The target is the C-type lysozyme inhibitor domain-containing protein of Rhodoplanes elegans.

Target sequence: MYITASAIVISLVVAAGAQEGQRLSCTGAMIEPTALAKTPQTIQVTVKSGNVSVDAGGKTTDARVVSNNTIQLKFEAGDLVGEYFHYTGQLFIIYPSGHLAQMTCSKK

Starting nanobody, numbered sequentially along the chain: QVQLQESGGGLVQAGGSLRLSCAASGNIDDLNFYGWYRQAPGKEREFVAGILNGASLSADSVKGRFTISRDNAKNTVYLQMNSLKPEDTAVYYCAALDGLLPFKYWGQGTQVTVSS

Modelled complex:
């Protein structure tokens, strides 16, 4: 007697990307462009339908989701591009100034 | 251990074009960011352009003239520089970051000189 096809179907369910309303509390460093020196920083990221809200230092930027899959959430706006890796919890953002955010996030 | 080797610098007339290359070798599989930076005499190093996996930005000072790109098959990042100005004269450096670790890697730099 064997457990059959329904277990296989369940095991092939691919985890969705970031869900609507998902909040990420991120801590790490802002890396400045001249000497790549690191300054402690916190960032809050909230997933909205088709968008991401990035709150850093009291400034909120809305960015369009470019890709949302089982590996990563990619987003962009005119003043930043960003990427969040679901399994490591790492967040990476490039700003036009050359600043880079390198963070580790907790889901809320 | 990662090594970055820049090439393609040189002397060029104002209005001209130049393409810089940055070849990456070593344990490069975890690198997710490459950037071009430049330093003119007496000035601080400044960001020129960056590429995060497939998304790229250029600094406002070079936007529309300089474009970063990547050839994954060759593990090489390029900086296409058009409409060059004397103000673009600098040593250009390639840098890379590991997406999982706080490592950073620098190339040795390549001189670009734009004559008027």
């Amino acid at each position: 007697m064997y457990i059959t096809a329904s277990a296989i179907v369940i095991s092939l369910v691919v985890a969705a990307g970031a869900q609507e309303g998902q909040r990420l509390s991120c801590t790490g460093a802002m890396i400045e462009p001249t000497a790549l020196a690191k300054t402690p920083q916190t960032i809050q990221v909230t997933v909205k339908s088709g968008n991401v809200s990035v709150d850093a230092g009291g400034k909120t930027t809305d960015a369009r989701v470019v890709s949302n899959n089982t590996i990563q959430l990619k987003f962009e706006a005119g003043d930043l591009v960003g990427e969040y890796f679901h399994y490591t919890g790492q967040l990476f953002i490039i700003y036009p100034s050359g600043h880079l955010a390198q963070m580790t996030c907790s889901k809320k | 251990q990662v090594q970055l080797q820049e090439s393609g610098g040189g002397l060029v007339q104002a209005g001209g074009s130049l393409r810089l290359s940055c070849a990456a070798s070593g344990n490069i599989d975890d690198l997710n960011f490459y950037g071009w930076y430049r330093q003119a005499p007496g000035k601080e190093r400044e960001f020129v352009a960056g590429i995060l996996n497939g998304a790229s930005l250029s600094a406002d000072s070079v936007k529309g003239r300089f474009t970063i790109s990547r050839d994954n098959a060759k593990n090489t990042v390029y900086l296409q520089m058009n409409s060059l100005k004397p103000e673009d004269t600098a040593v250009y450096y390639c840098a890379a970051l590991d997406g999982l670790l706080p490592f950073k890697y620098w190339g040795q730099g390549t001189q670009v000189t734009v004559s008027s």

Every structure and outcome here is a computed prediction, not a laboratory measurement.

The first mutant is N53D/L57I/K104Y. In the binder's CDR2, N53 hydrogen-bonds to target E83, and L57 lies against target V81 and I94 through P96. In CDR3, K104 contacts target L36. Is this mutant predicted to bind more tightly or loosely than the starting design?

Result: Much more tightly, and it becomes the running best. D53 forms a salt bridge with target K74 and hydrogen-bonds to Q72 and, through backbone, E83. I57 trades target V81 for L80, and Y104 meets target I31. Charge pairing and hydrophobic packing may both help, but no edit is isolated.

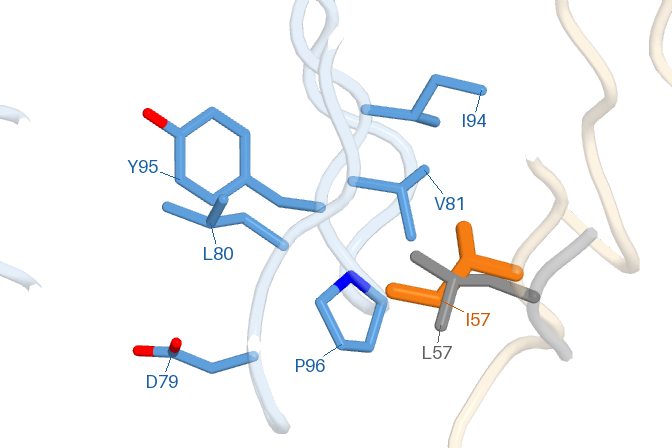
L57I beside target L80, V81 and I94 through P96, with the old side chain gray, the new one orange and the target blue. Only one of the repeated predictions is pictured each time, with dashes for its possible hydrogen bonds; the text counts only contacts that most of the models share.

Binder D53 contacts target Q72, K74, E83 and F85. Could D53P tighten the predicted hold?

Result: No, it loosens. Proline keeps only the F85 contact, and binder A55 loses its backbone bond to target E83. Lacking a polar side chain and an amide hydrogen, proline probably cannot sustain this network.

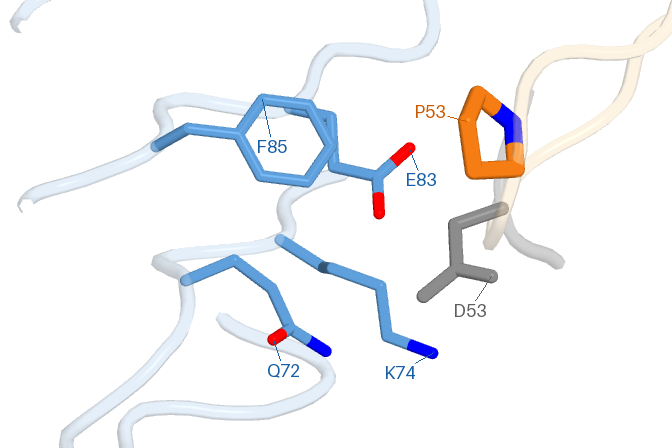
D53P with target Q72, K74, E83 and F85.

Although D53 pairs with target K74, it also sits near the like-charged E83. L97, in CDR3, rests on target Q102. Should we worry that D53S/L97Y harms binding?

Result: No, predicted binding improves, making this the running best. S53 gives up the salt bridge but hydrogen-bonds to target Q72 and E83. Y97 covers target I31 and L100 and hydrogen-bonds to Q102. Relieved repulsion, the larger ring or both could be responsible.

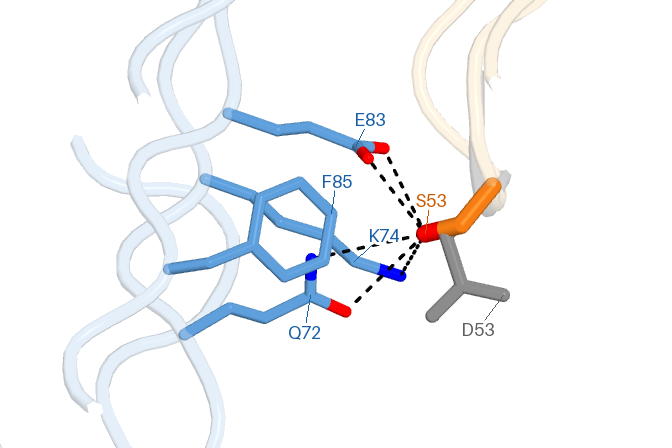
D53S with target Q72, K74, E83 and F85.

G50, in CDR2, only grazes target I94. Does G50L reduce predicted binding?

Result: Yes, sharply. Leucine packs against I94, but binder F33 loses that residue, and binder Y37 shifts from target P33 and T34 to A35. The added bulk seems to displace its neighbors.

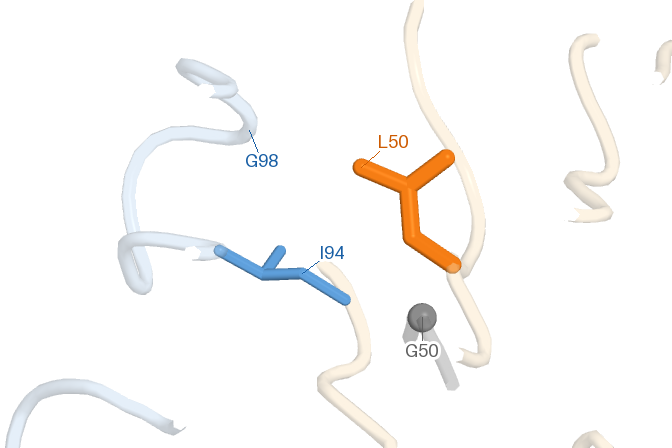
G50L with target I94 and G98.

A55, in CDR2, touches target V81 and E83, with a backbone bond to the latter. Relative to the running best, is A55K a tighter or looser binder in the prediction?

Result: Far looser, with no reliable placement on the target. The new contacts are therefore unknown, though a positive charge may sit poorly near target V81 and K74.

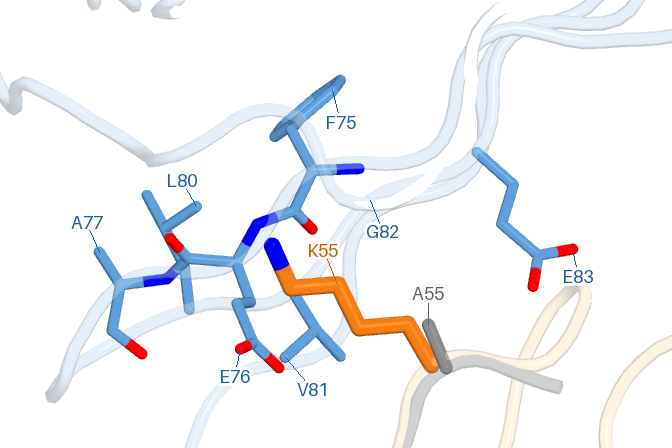
A55K laid onto the earlier design's pose, with target F75, E76, V81 and E83.

I51, in CDR2, brushes target I94. In CDR3, G99 makes a backbone bond to target Q102, and P102 skims target K38. Could I51A/G99V/P102S give a firmer predicted hold?

Result: No, a weaker one. V99 keeps its bond and adds target F92, while A51 and S102 remain marginal. Binder A55 loses target E83. Altered loop shapes could explain this, but the edits cannot be separated.

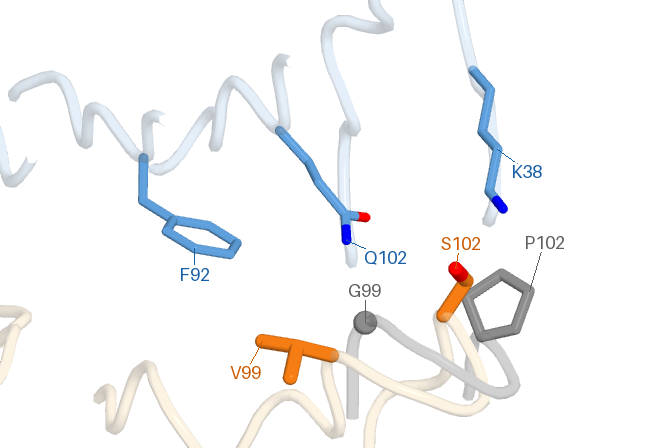
G99V/P102S with target K38, F92 and Q102.

In CDR2, G50 and A59 lightly touch target I94 and P96, respectively, while CDR3's Y104 lies on target I31 and P33. Is G50L/A59G/Y104W cause for concern?

Result: Yes, predicted binding falls steeply, and no dependable pose emerges. G50L is very damaging alone and may suffice, so little can be said about the other edits.

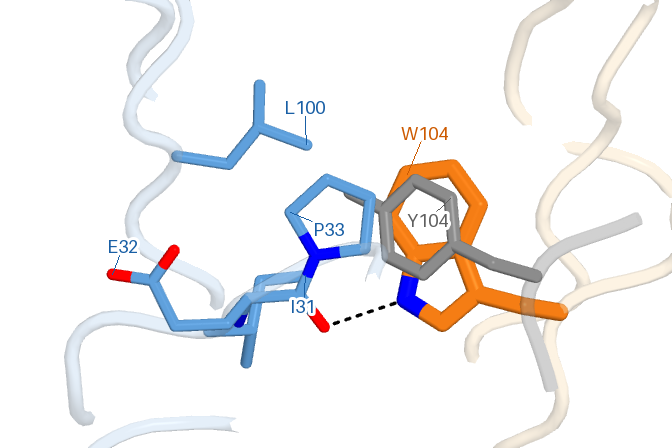
Y104W with target I31, E32, P33 and L100.

S58, in CDR2, is just within reach of target P96. Does S58R lower the computed affinity?

Result: Yes. Arginine gains no real contact, while the binder's framework loses K63's hydrogen bond to target G78 and W106's packing on target P33. The local contacts do not explain why.

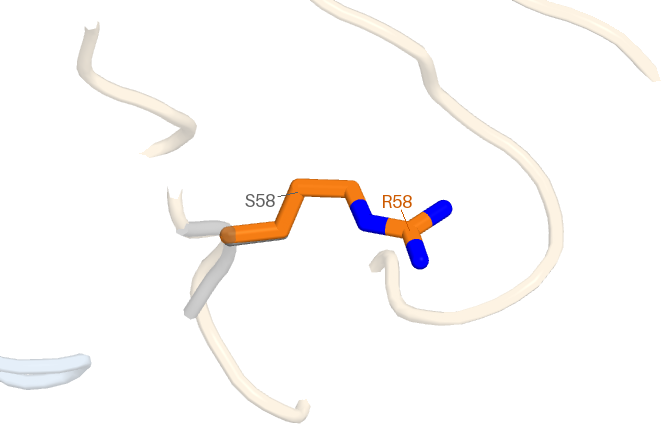
S58R, with no target residue close enough to be drawn.

The running best still has A55 against target V81 and E83. Is A55L expected to bind more tightly or loosely?

Result: More tightly, and it becomes the running best. Leucine retains V81 and the backbone bond to E83 while reaching target V66, K74 and F75. It probably fills a largely hydrophobic patch that alanine leaves open, with no charge to bury, unlike lysine.

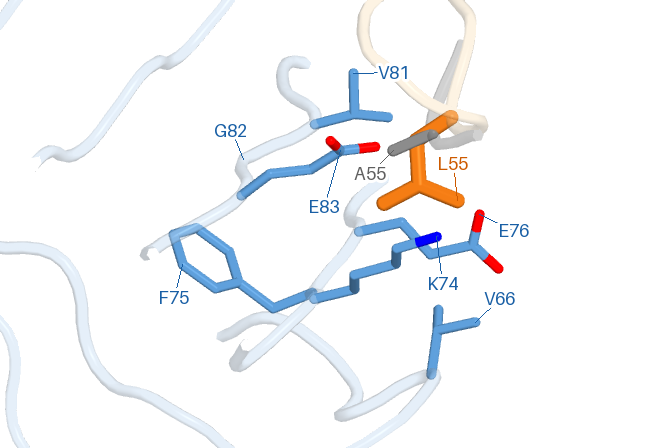
A55L with target V66, K74, F75, V81 and E83.

In CDR2, L52 spans target V81, G82, E83, F92 and I94, and G54 makes a backbone bond to E83. Could L52N/G54E strengthen the modelled grip?

Result: No, it weakens. N52 hydrogen-bonds to target E83 and E54 forms a salt bridge with target K74, but leucine's hydrophobic contacts vanish, as does binder L55's backbone bond. The polar gains apparently fail to cover those losses.

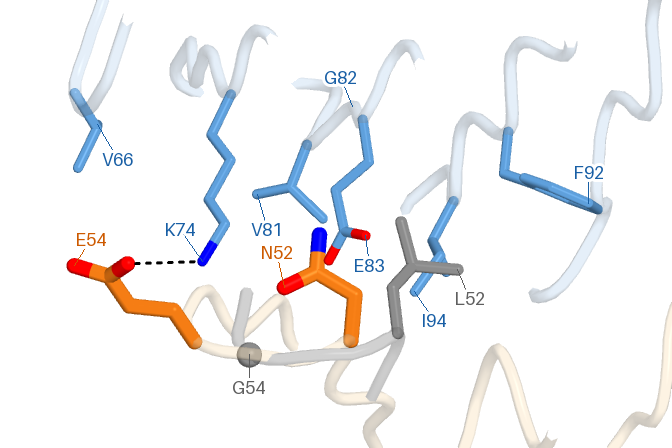
L52N/G54E with target K74, V81, E83, F92 and I94.

Binder L55 nestles among target V66, K74, F75 and V81, and G99 bonds through backbone to target Q102. Should we worry about L55R/G99A?

Result: Yes, binding is predicted to worsen. R55 pairs with target E76 but approaches the positive R64 and loses F75 packing and the E83 backbone bond. A99 adds target F92. As with lysine, positive charge at 55 may be the trouble, though G99A could contribute.

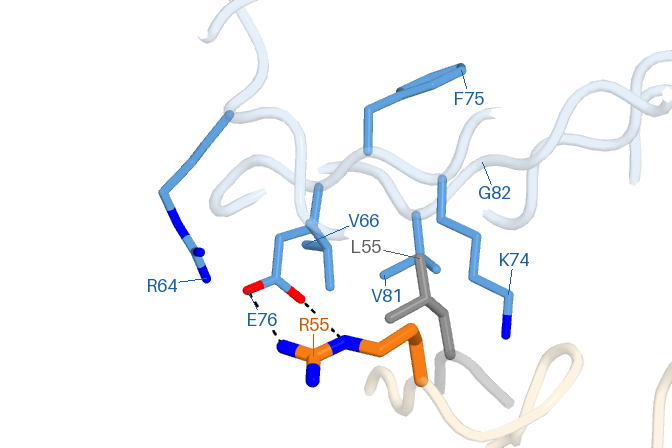
L55R with target R64, V66, F75, E76 and V81.

Binder S53 hydrogen-bonds to target E83 through both side chain and backbone. Does S53Y reduce predicted binding?

Result: No, it holds about level, and the running best stays. Tyrosine keeps the backbone bond and leans on target F85, perhaps offsetting the lost side-chain bond.

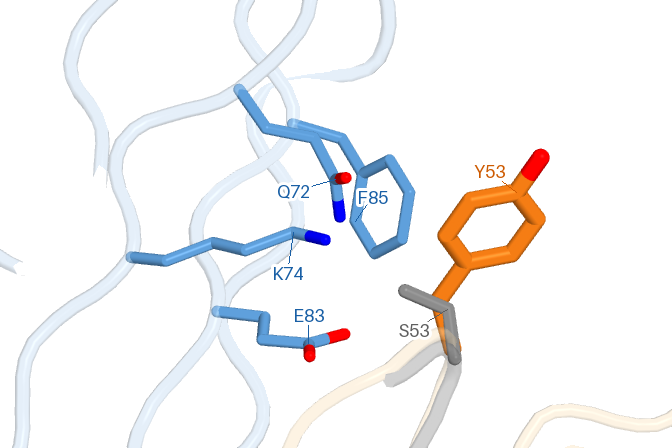
S53Y with target Q72, K74, E83 and F85.

In CDR2, L52 covers target V81 through E83, F92 and I94, S53 bonds to E83, and S56 grazes V81. Is L52F/S53N/S56D predicted to be tighter or looser than the running best?

Result: Far looser. F52 keeps target F92 and I94 but leaves V81 through E83 for I93 and L100. Binder N53 and G54 make no bonds to target E83, and D56 stays peripheral. The larger ring may pull the loop out of place, though no edit is tested alone.

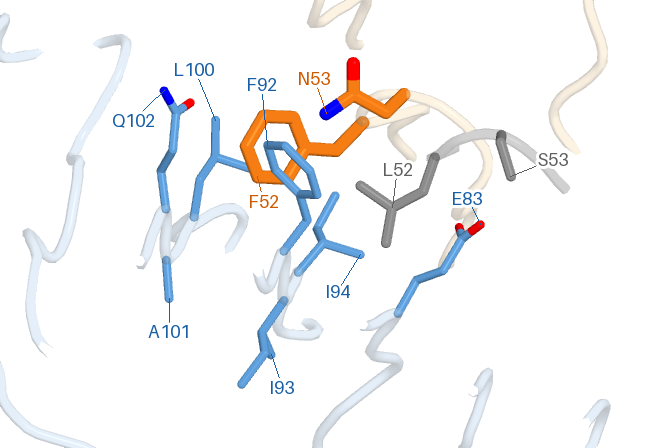
L52F/S53N with target E83, F92, I93, I94 and L100.

Binder L52 sits on the patch around target V81, F92 and I94, while Y97 contacts target I31, F92, L100 and Q102. Could L52E/Y97D tighten the predicted hold?

Result: No, it becomes far looser, and the complex cannot be modelled with confidence. Both edits put acids against mostly nonpolar surface, with target E83 also near binder position 52, so burying them is probably costly.

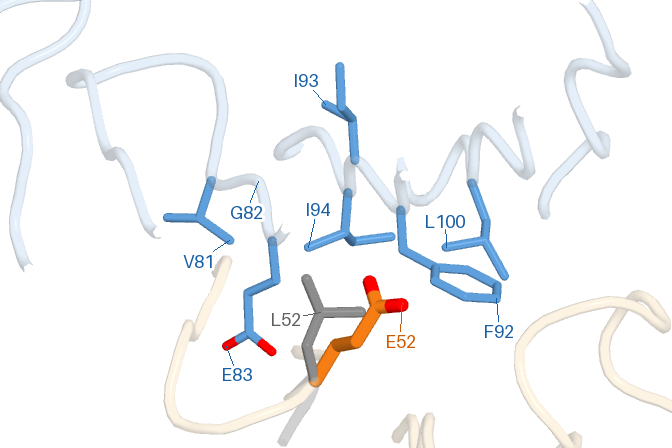
L52E laid onto the earlier design's pose, with target V81, E83, F92 and I94.

Binder S53 bonds to target E83, and S56 has only glancing contact with target V81. Is there reason to fear S53Y/S56M?

Result: Yes, predicted binding is much worse. Y53 touches target F85 but lacks the backbone bond, binder L52 loses target G82 and E83, and M56 gains nothing. Since S53Y alone is neutral, methionine or the combination seems to unsettle the loop.

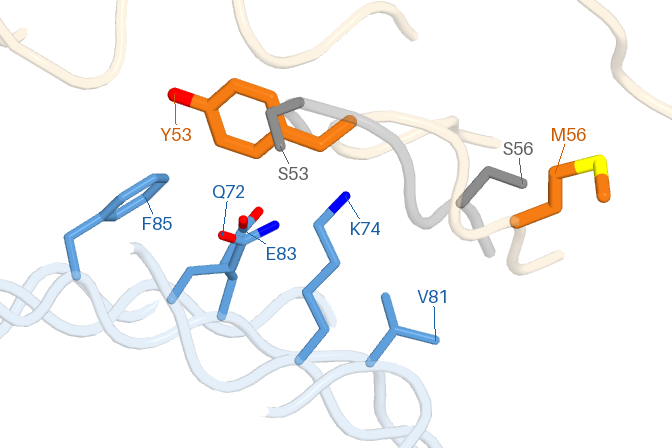
S53Y/S56M with target Q72, K74, V81, E83 and F85.

Binder S56 sits at the fringe of target V81. Does S56Q reduce predicted binding?

Result: No, it is about unchanged, and the running best stays. Glutamine remains at the fringe. Binder S53 and G54 lose backbone bonds to target E83, but S53 gains one to K74, and binder Y104 and W106 meet target P33, which may compensate.

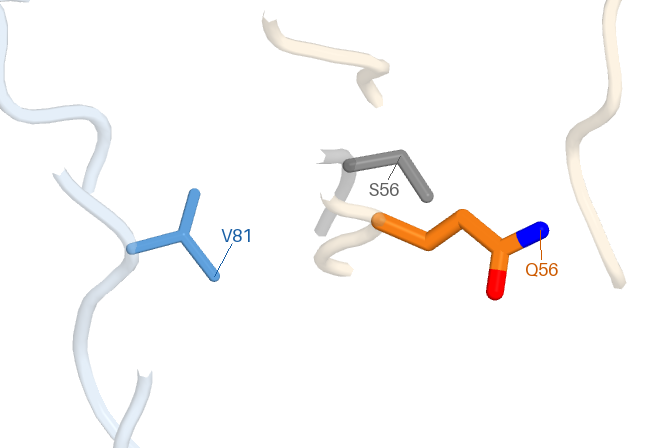
S56Q beside target V81.

The best design overall carries N53S/A55L/L57I/L97Y/K104Y. It has a confidently modelled interface and is predicted to bind far better than the start.

Final sequence: QVQLQESGGGLVQAGGSLRLSCAASGNIDDLNFYGWYRQAPGKEREFVAGILSGLSISADSVKGRFTISRDNAKNTVYLQMNSLKPEDTAVYYCAAYDGLLPFYYWGQGTQVTVSS

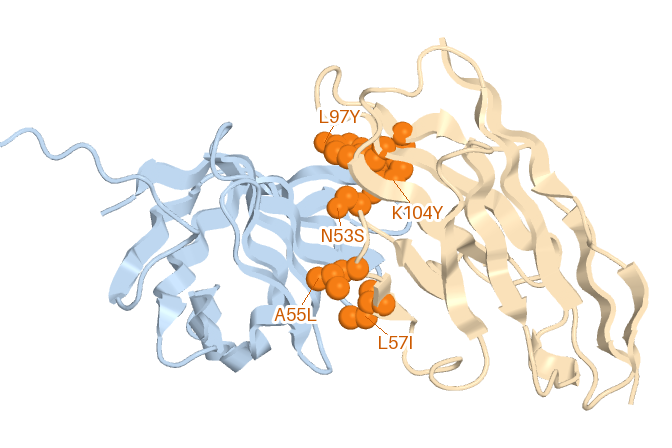
The final complex, with the target pale blue, the binder pale orange and the side chains that differ from the start as orange spheres.

The predictions favor a binder that covers the target's hydrophobic strand surface with well-fitted, uncharged side chains. Binder L52 lies over target V81, F92 and I94, L55 reaches target V66 and F75, and I57 spans target L80 and I94 through P96. Binder F33 and F47 add aromatic packing around target I94. Tyrosine at binder 97 appears to suit target I31 and L100 while hydrogen-bonding to Q102, which G99 also holds through backbone.

At the polar edge, binder residues 53 through 55 make backbone bonds to target E83, with serine or tyrosine doing about equally well at 53. The predictions disfavor leucine in place of glycine at binder 50, proline at 53, lysine at 55 and arginine at 58. Every combination that replaces L52 also fares worse, and a new salt bridge does not appear to repay lost hydrophobic packing.